Scientist: What surface does this 87-residue minibinder cover on the YlbF family regulator from Thermoanaerobacteraceae?

The target is: MSLVLAKALELGAALSKCEELREVREAERAMLEDPAARALIEEFQNCRQELEWARLQGMEPTAEQEEAFRSVRERMNANPHIIRFLEVQERFEKVLQQVNQIISHALYGGCGGGCAGCSGCEE

The starting binder is: SLHEEFLEVFEKMRQFAEELREIYEANPDSEAAREAFLGAFDLYLAHEFTYGLNMEEMTEEELRELLEQLRSRLRQARAALEALRAQ

Predicted starting complex, target first:
């Protein structure tokens, strides 16, 4: 195993045990153990599928379908378990972005992943 | 369409999480299998919710960036699983 791959395995192990990932796991469990959150998730997915099916048929969704989707979105935004899950997942995504930035900095001097996404990098 | 592309990638993400669930159920004492499944499932849910809640406020450019991120992450995750299965 190369040194690079050995270090990658150590990084993976560190990520698997980081506090941000633990928070995601705990928030997911709390969300899925809450019957109200589970019902909202199912309703959300059903409403989205109905809108999807209408558009795939070249049709406009009905006002009834649009209202149902708007209503479920509002209720999801009011469910503390769903919102907590989204918040902690976003924080974990930022950890992953920071890891990528460190790797990119080591390879490209701070202009990682193509300079189009790096403000102030003019190549 | 861009909407159809998102629906396709979400379905592929769901299917990948389901494959990992089957591996975990066949290996219930494996912490690695459990964590792989939960991670894939969490990622699928979080991105599906974010898209559904925010898509009307996102620009086409933002949506295409998100779509490419999802495809890249799913491609990498699936390649890693297939490599392990080939061993």
């Amino acid at each position: 195993m190369s040194l690079v791959l050995a270090k990658a395995l150590e990084l993976g192990a560190a990520l698997s045990k980081c506090e941000e990932l633990r928070e995601v796991r705990e928030a997911e469990r709390a969300m899925l153990e809450d019957p109200a959150a589970r019902a909202l998730i199912e309703e959300f997915q059903n409403c989205r599928q109905e809108l999807e099916w209408a558009r795939l048929q070249g049709m406009e969704p009905t006002a009834e379908q649009e209202e149902a989707f708007r209503s479920v979105r509002e209720r999801m935004n009011a469910n503390p378990h769903i919102i907590r899950f989204l918040e902690v997942q976003e924080r974990f995504e930022k950890v992953l972005q920071q890891v990528n930035q460190i790797i990119s900095h080591a390879l490209y001097g701070g202009c990682g992943g193509g300079c189009a996404g790096c403000s102030g990098c003019e190549e | 369409s861009l909407h159809e592309e998102f629906l396709e990638v979400f379905e592929k993400m769901r299917q990948f999480a389901e494959e990992l669930r089957e591996i975990y159920e066949a290996n219930p004492d494996s912490e690695a299998a459990r964590e792989a499944f939960l991670g894939a499932f969490d990622l699928y849910l979080a991105h599906e919710f974010t898209y559904g809640l925010n898509m009307e406020e996102m620009t086409e450019e933002e949506l295409r960036e998100l779509l490419e991120q999802l495809r890249s992450r799913l491609r990498q995750a699936r390649a890693a699983l297939e490599a392990l299965r080939a061993q």

Colleague: It covers a helical face with a hydrophobic patch, formed by target I41, F44, M76, I82, F85 and L86. Around it lie polar target residues, including R25, E28, Q45, R48, R73 and E93. The binder meets this face mainly with helix 2. All structures and outcomes here are predictions, with no experimental test behind them.

Scientist: What happens in the first round, with E48W+G52Y+E56A?

Colleague: The calculation disfavors it relative to the start. These helix 2 positions all make polar contacts beforehand: binder E48 hydrogen-bonds to target Q45 and forms a salt bridge with target R48, while the binder's G52 backbone and E56 side chain engage target R73. The variant has no reliable placement, and this round cannot separate the three changes.

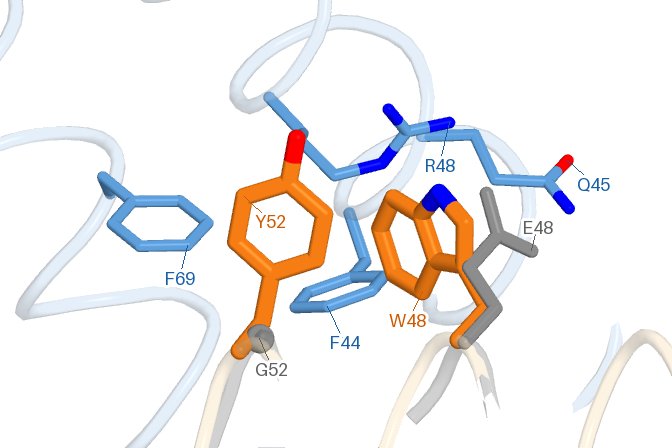
E48W and G52Y are overlaid on the earlier pose near target F44, Q45, R48 and F69, with old side chains gray, new ones orange and target residues blue. Here and below, any dashes link polar atoms that lie close in one sampled model; a bond that most other predictions lack is treated as absent in the text.

Scientist: What about E48K alone?

Colleague: It is disfavored too. Lysine puts a positive charge where glutamate pairs with target R48, so repulsion is plausible, though no dependable pose emerges to show it.

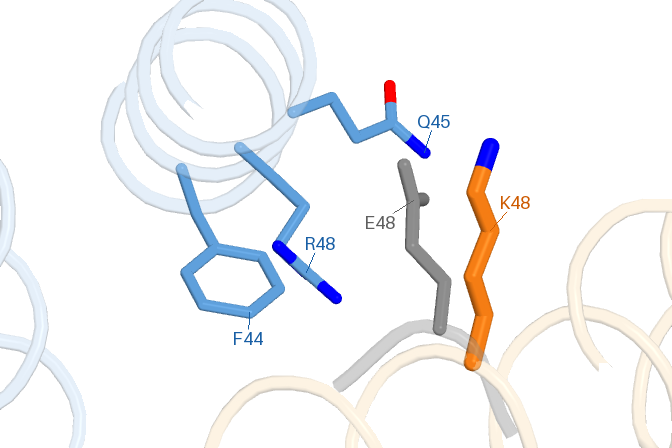
E48K is shown with target F44, Q45 and R48.

Scientist: And E48F?

Colleague: Again the calculation disfavors the change, and the binder's position is uncertain. Phenylalanine is uncharged, so repulsion cannot be the whole story. The likelier common cause is losing glutamate's bonds to target Q45 and R48.

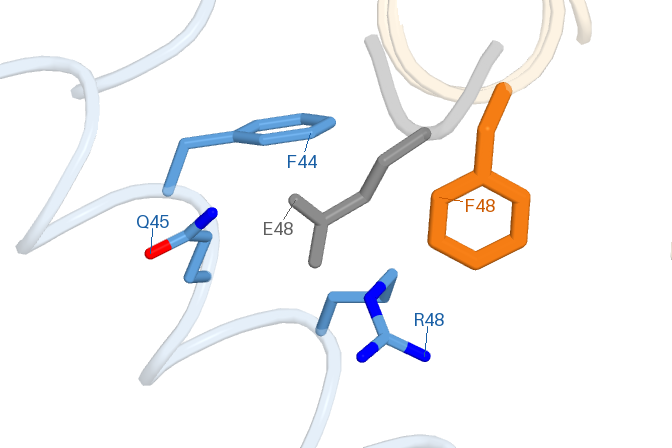
E48F appears beside target F44, Q45 and R48.

Scientist: How does E4R fare, on helix 1?

Colleague: It comes out about even, so the start remains the current lead. Binder E4 rests against target L56, whereas arginine finds no lasting partner. That contact seems to contribute little.

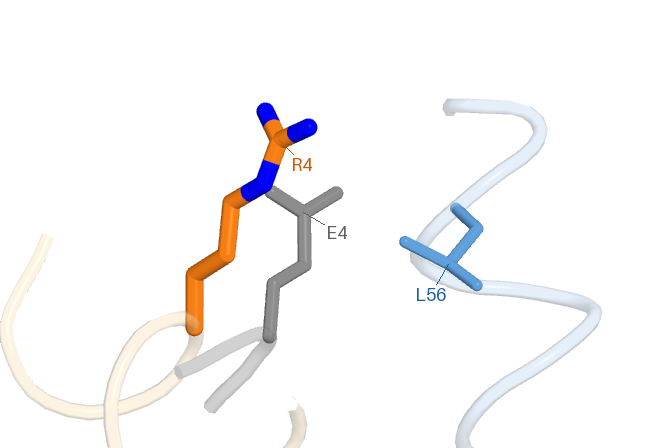
E4R is shown with target L56.

Scientist: What does E4D+E48L do?

Colleague: The pair is disfavored. With no trustworthy pose, the fate of the contact with target L56 is unknown. Leucine cannot reproduce glutamate's polar bonds to target Q45 and R48, which fits the earlier rounds, although E4D may also contribute.

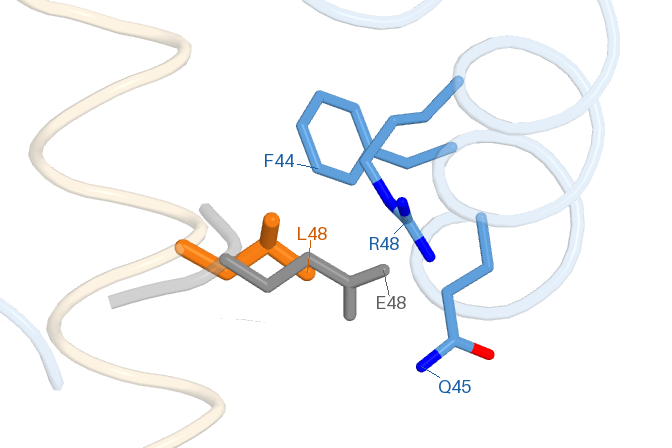
E48L is drawn with target F44, Q45 and R48.

Scientist: How about F49M+L53K, on helix 2?

Colleague: The calculation favors it, and it becomes the current lead. Binder F49 spans the hydrophobic patch, while methionine keeps to target F44, M76 and L86. Binder L53 lies against target R73, but lysine makes no stable contact. The pose also shifts: binder L45 reaches target F44, and binder E11 replaces L7 against target E52. Flexible methionine may let the helix settle differently, but the contacts do not clearly explain the gain, and neither change can take sole credit.

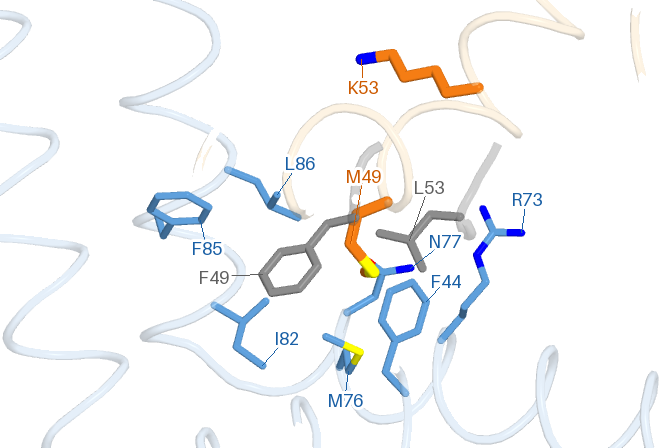
F49M and L53K are shown with target F44, R73, M76, N77, I82, F85 and L86.

Scientist: On that background, what does E11W+R21N+F41T give?

Colleague: It is strongly disfavored. In the current lead, binder E11 touches target E52 despite their like charges, and binder R21 grazes target Q45, both from helix 1. On helix 2, binder F41 leans on target I41. The variant cannot be placed reliably. Lost aromatic packing or tryptophan's bulk could be responsible, but the effects are entangled.

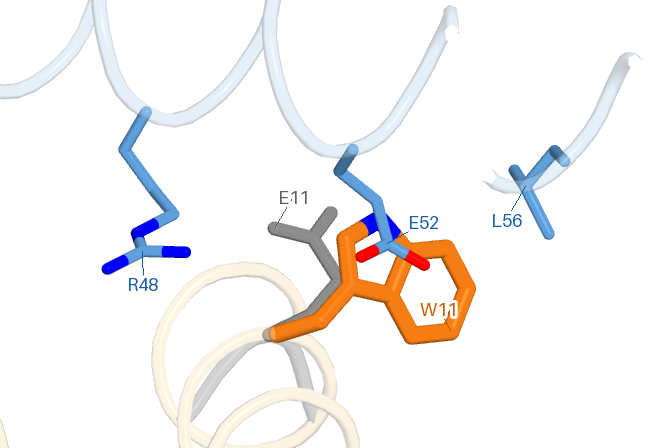
E11W is overlaid on the earlier pose near target R48, E52 and L56.

Scientist: And E11L+R14Y, both on helix 1?

Colleague: The calculation disfavors this pair. Leucine keeps the contact with target E52 without the like charge. Binder R14 only brushes target Q49, whereas tyrosine hydrogen-bonds to it and lies against target Q45. These look like gains, so the contacts do not explain the result.

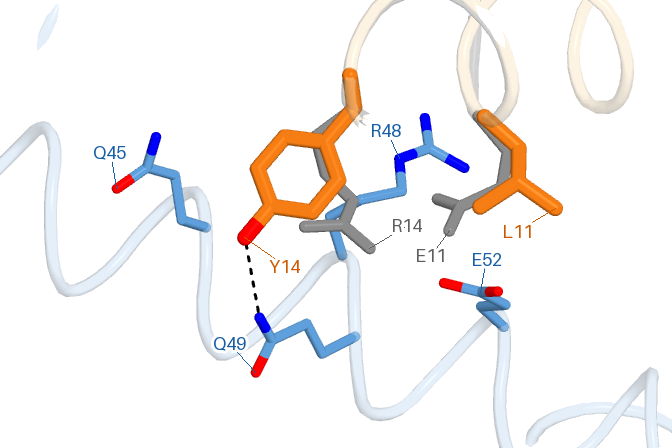
E11L and R14Y appear with target Q45, R48, Q49 and E52.

Scientist: What happens with D42S, in the middle of helix 2?

Colleague: It is disfavored. Binder D42 forms a salt bridge with target R25 and sits against target F85 and the like-charged E28. Serine keeps the latter contacts and hydrogen-bonds to E28, but gives up the bridge. Nearby packing rearranges, and binder E35 also loses its bridge to target R25. Charge pairing with that arginine probably matters more than relieving repulsion.

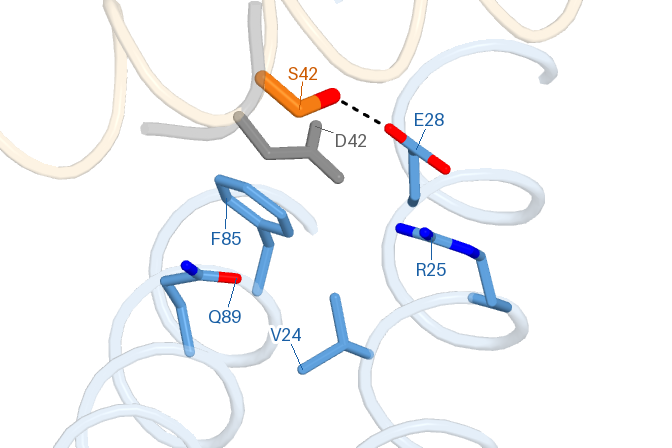
D42S is shown with target V24, R25, E28, F85 and Q89.

Scientist: What about F41T+D42N+E65K?

Colleague: The calculation disfavors it by a large margin and yields no credible pose. Threonine offers less surface than binder F41 presents to target I41, and asparagine lacks the charge that pairs binder D42 with target R25. Binder E65, on helix 3, has no steady contact to lose. Both large setbacks so far include F41T, but neither isolates it.

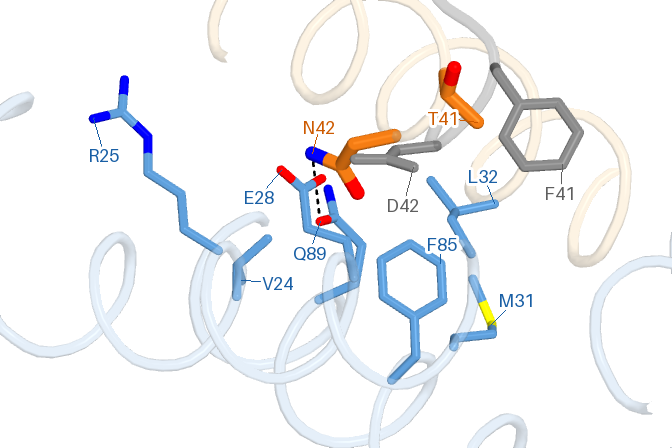
F41T and D42N are drawn with target V24, R25, E28, M31, L32, F85 and Q89.

Scientist: How does G39N fare?

Colleague: This change is favored and joins the current lead. Glycine at this helix 2 position hardly reaches target R25, while asparagine hydrogen-bonds to it. Arginine can donate several hydrogen bonds, so an added acceptor near binder E35 and D42 plausibly explains the gain.

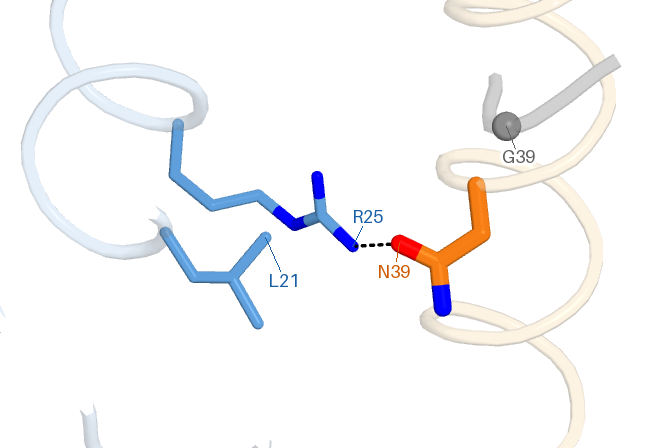
G39N is shown beside target L21 and R25.

Scientist: And A46Y, further along helix 2?

Colleague: The calculation favors it, so it is carried forward too. Alanine touches target F85 and Q89, whereas tyrosine extends across target Q89, E90 and E93. Its ring probably helps by covering the hydrocarbon stems of those polar side chains. Binder F41 also takes over from L45 against target I41.

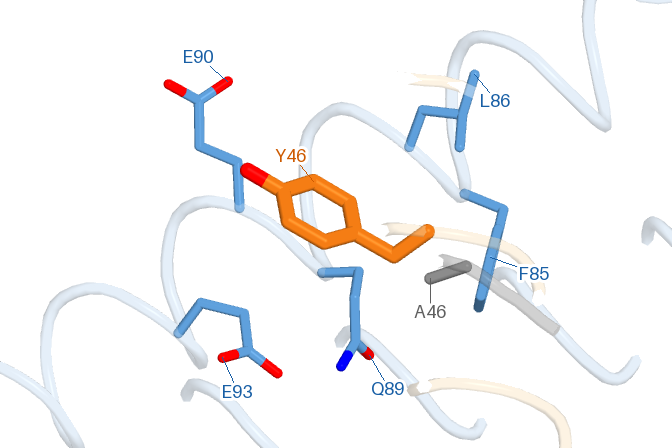
A46Y appears with target F85, L86, Q89, E90 and E93.

Scientist: What does Y44Q+R73V do?

Colleague: It makes little difference, and the current lead stands. Binder Y44 rests on target F44, while glutamine only skims target Q45. The binder's own R73, on helix 3, forms a salt bridge with target E93 that valine cannot make. Elsewhere, binder L45 regains target I41, and binder L7 loses a backbone hydrogen bond to target R48. The lost contacts seem either dispensable or compensated.

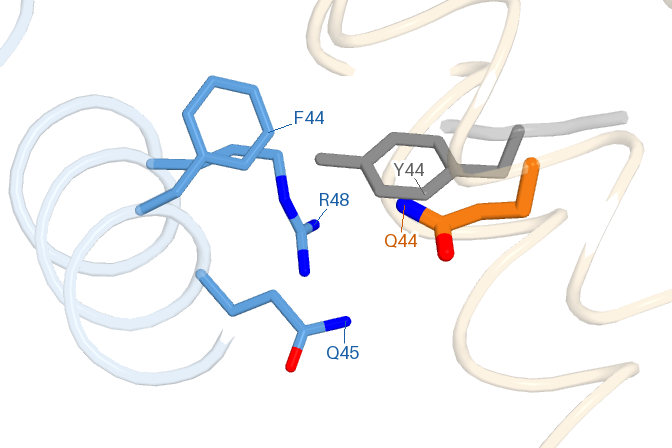
Y44Q is shown with target F44, Q45 and R48.

Scientist: How about E35D?

Colleague: The result is essentially unchanged, and glutamate stays. Binder E35, on helix 2, forms a salt bridge with target R25, which the shorter aspartate scarcely reaches. Binder R34 also ceases to sit near that target arginine, so reduced repulsion may offset the loss.

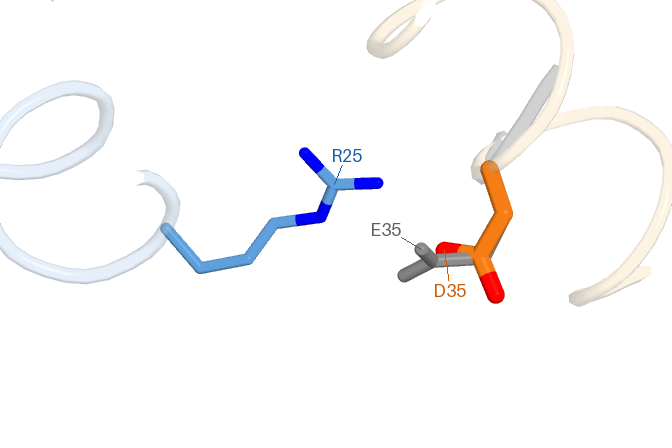
E35D is drawn beside target R25.

Scientist: What happens with M49S?

Colleague: It is neither favored nor disfavored, and methionine is retained. Serine keeps the contact with target L86 but loses target F44 and M76, while binder L45 picks up target I41. Although position 49 faces the hydrophobic patch, a large side chain there appears unnecessary in this background.

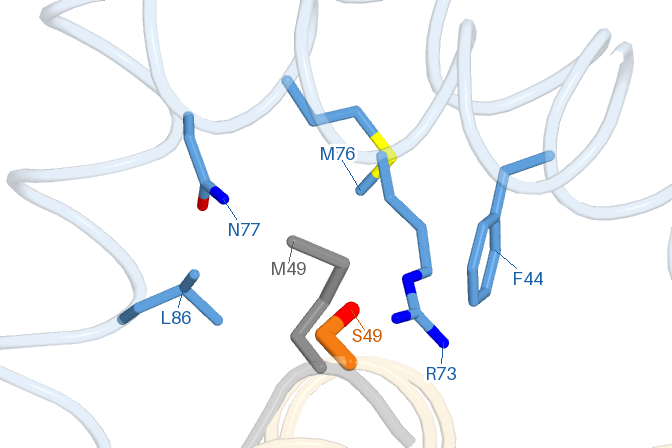
M49S is shown with target F44, R73, M76, N77 and L86.

Scientist: And L38R+F41R+K53L, all on helix 2?

Colleague: The combination is favored by the calculation and becomes the current lead. Beforehand, binder L38 lies against target R25 and E28, and binder F41 against target I41. Both new arginines form salt bridges with target E28. Binder R41 also touches target L32, while binder R38 stays against target R25 despite the like charge. Where binder K53 has no stable partner, the restored leucine contacts target M76 and R73, with a backbone hydrogen bond to the latter.

The pose shifts as well. Binder D42 gains contact with target E28, binder M49 with target F85, and binder E48 a hydrogen bond to target Q45. Binder E11 leaves target E52, and binder L7 loses its bond to target R48. Pairing with target E28 is an appealing explanation, but no single change is isolated.

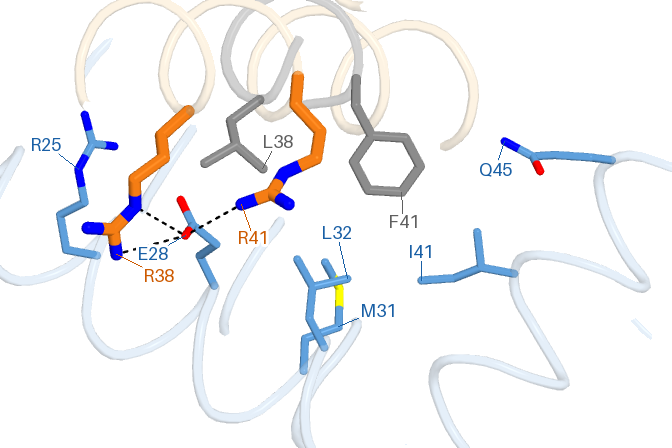
L38R and F41R appear with target R25, E28, M31, L32, I41 and Q45.

Scientist: Which design is best overall?

Colleague: That one, which carries L38R+G39N+F41R+A46Y+F49M relative to the start, with leucine back at position 53. The calculation strongly favors it over the start, and its interface is predicted with confidence.

Its sequence is: SLHEEFLEVFEKMRQFAEELREIYEANPDSEAAREAFRNARDLYLYHEMTYGLNMEEMTEEELRELLEQLRSRLRQARAALEALRAQ

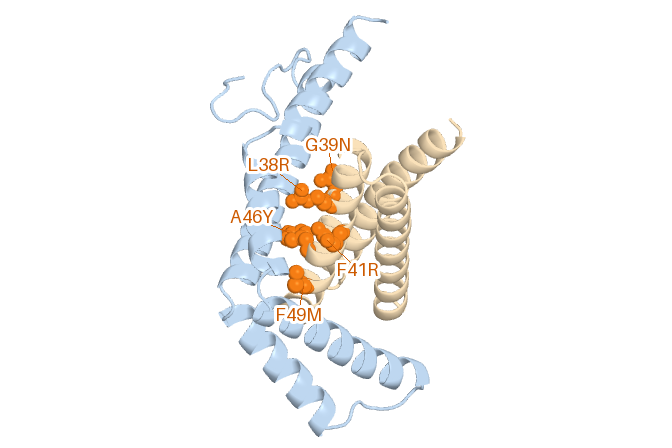
The whole final complex is shown with the target pale blue, the binder pale orange and side chains that differ from the start as orange spheres.

Scientist: So what does this target want from a binder?

Colleague: The predictions favor a helix that covers the hydrophobic patch and matches the polar residues around it. Single changes give the clearest support to four binder residues: glutamate at 48 for target Q45 and R48, aspartate at 42 and a hydrogen-bonding asparagine at 39 for target R25, and tyrosine at 46 across target Q89, E90 and E93. Binder arginines at 38 and 41, facing target E28, and leucine at 53, against target R73 and M76, are favored as a group.

Binder positions 4, 35, 44, 49 and 73 tolerate at least some substitution. The predictions argue against lysine or hydrophobic residues at binder position 48, against removing the charge at 42 and, less certainly, against threonine at 41.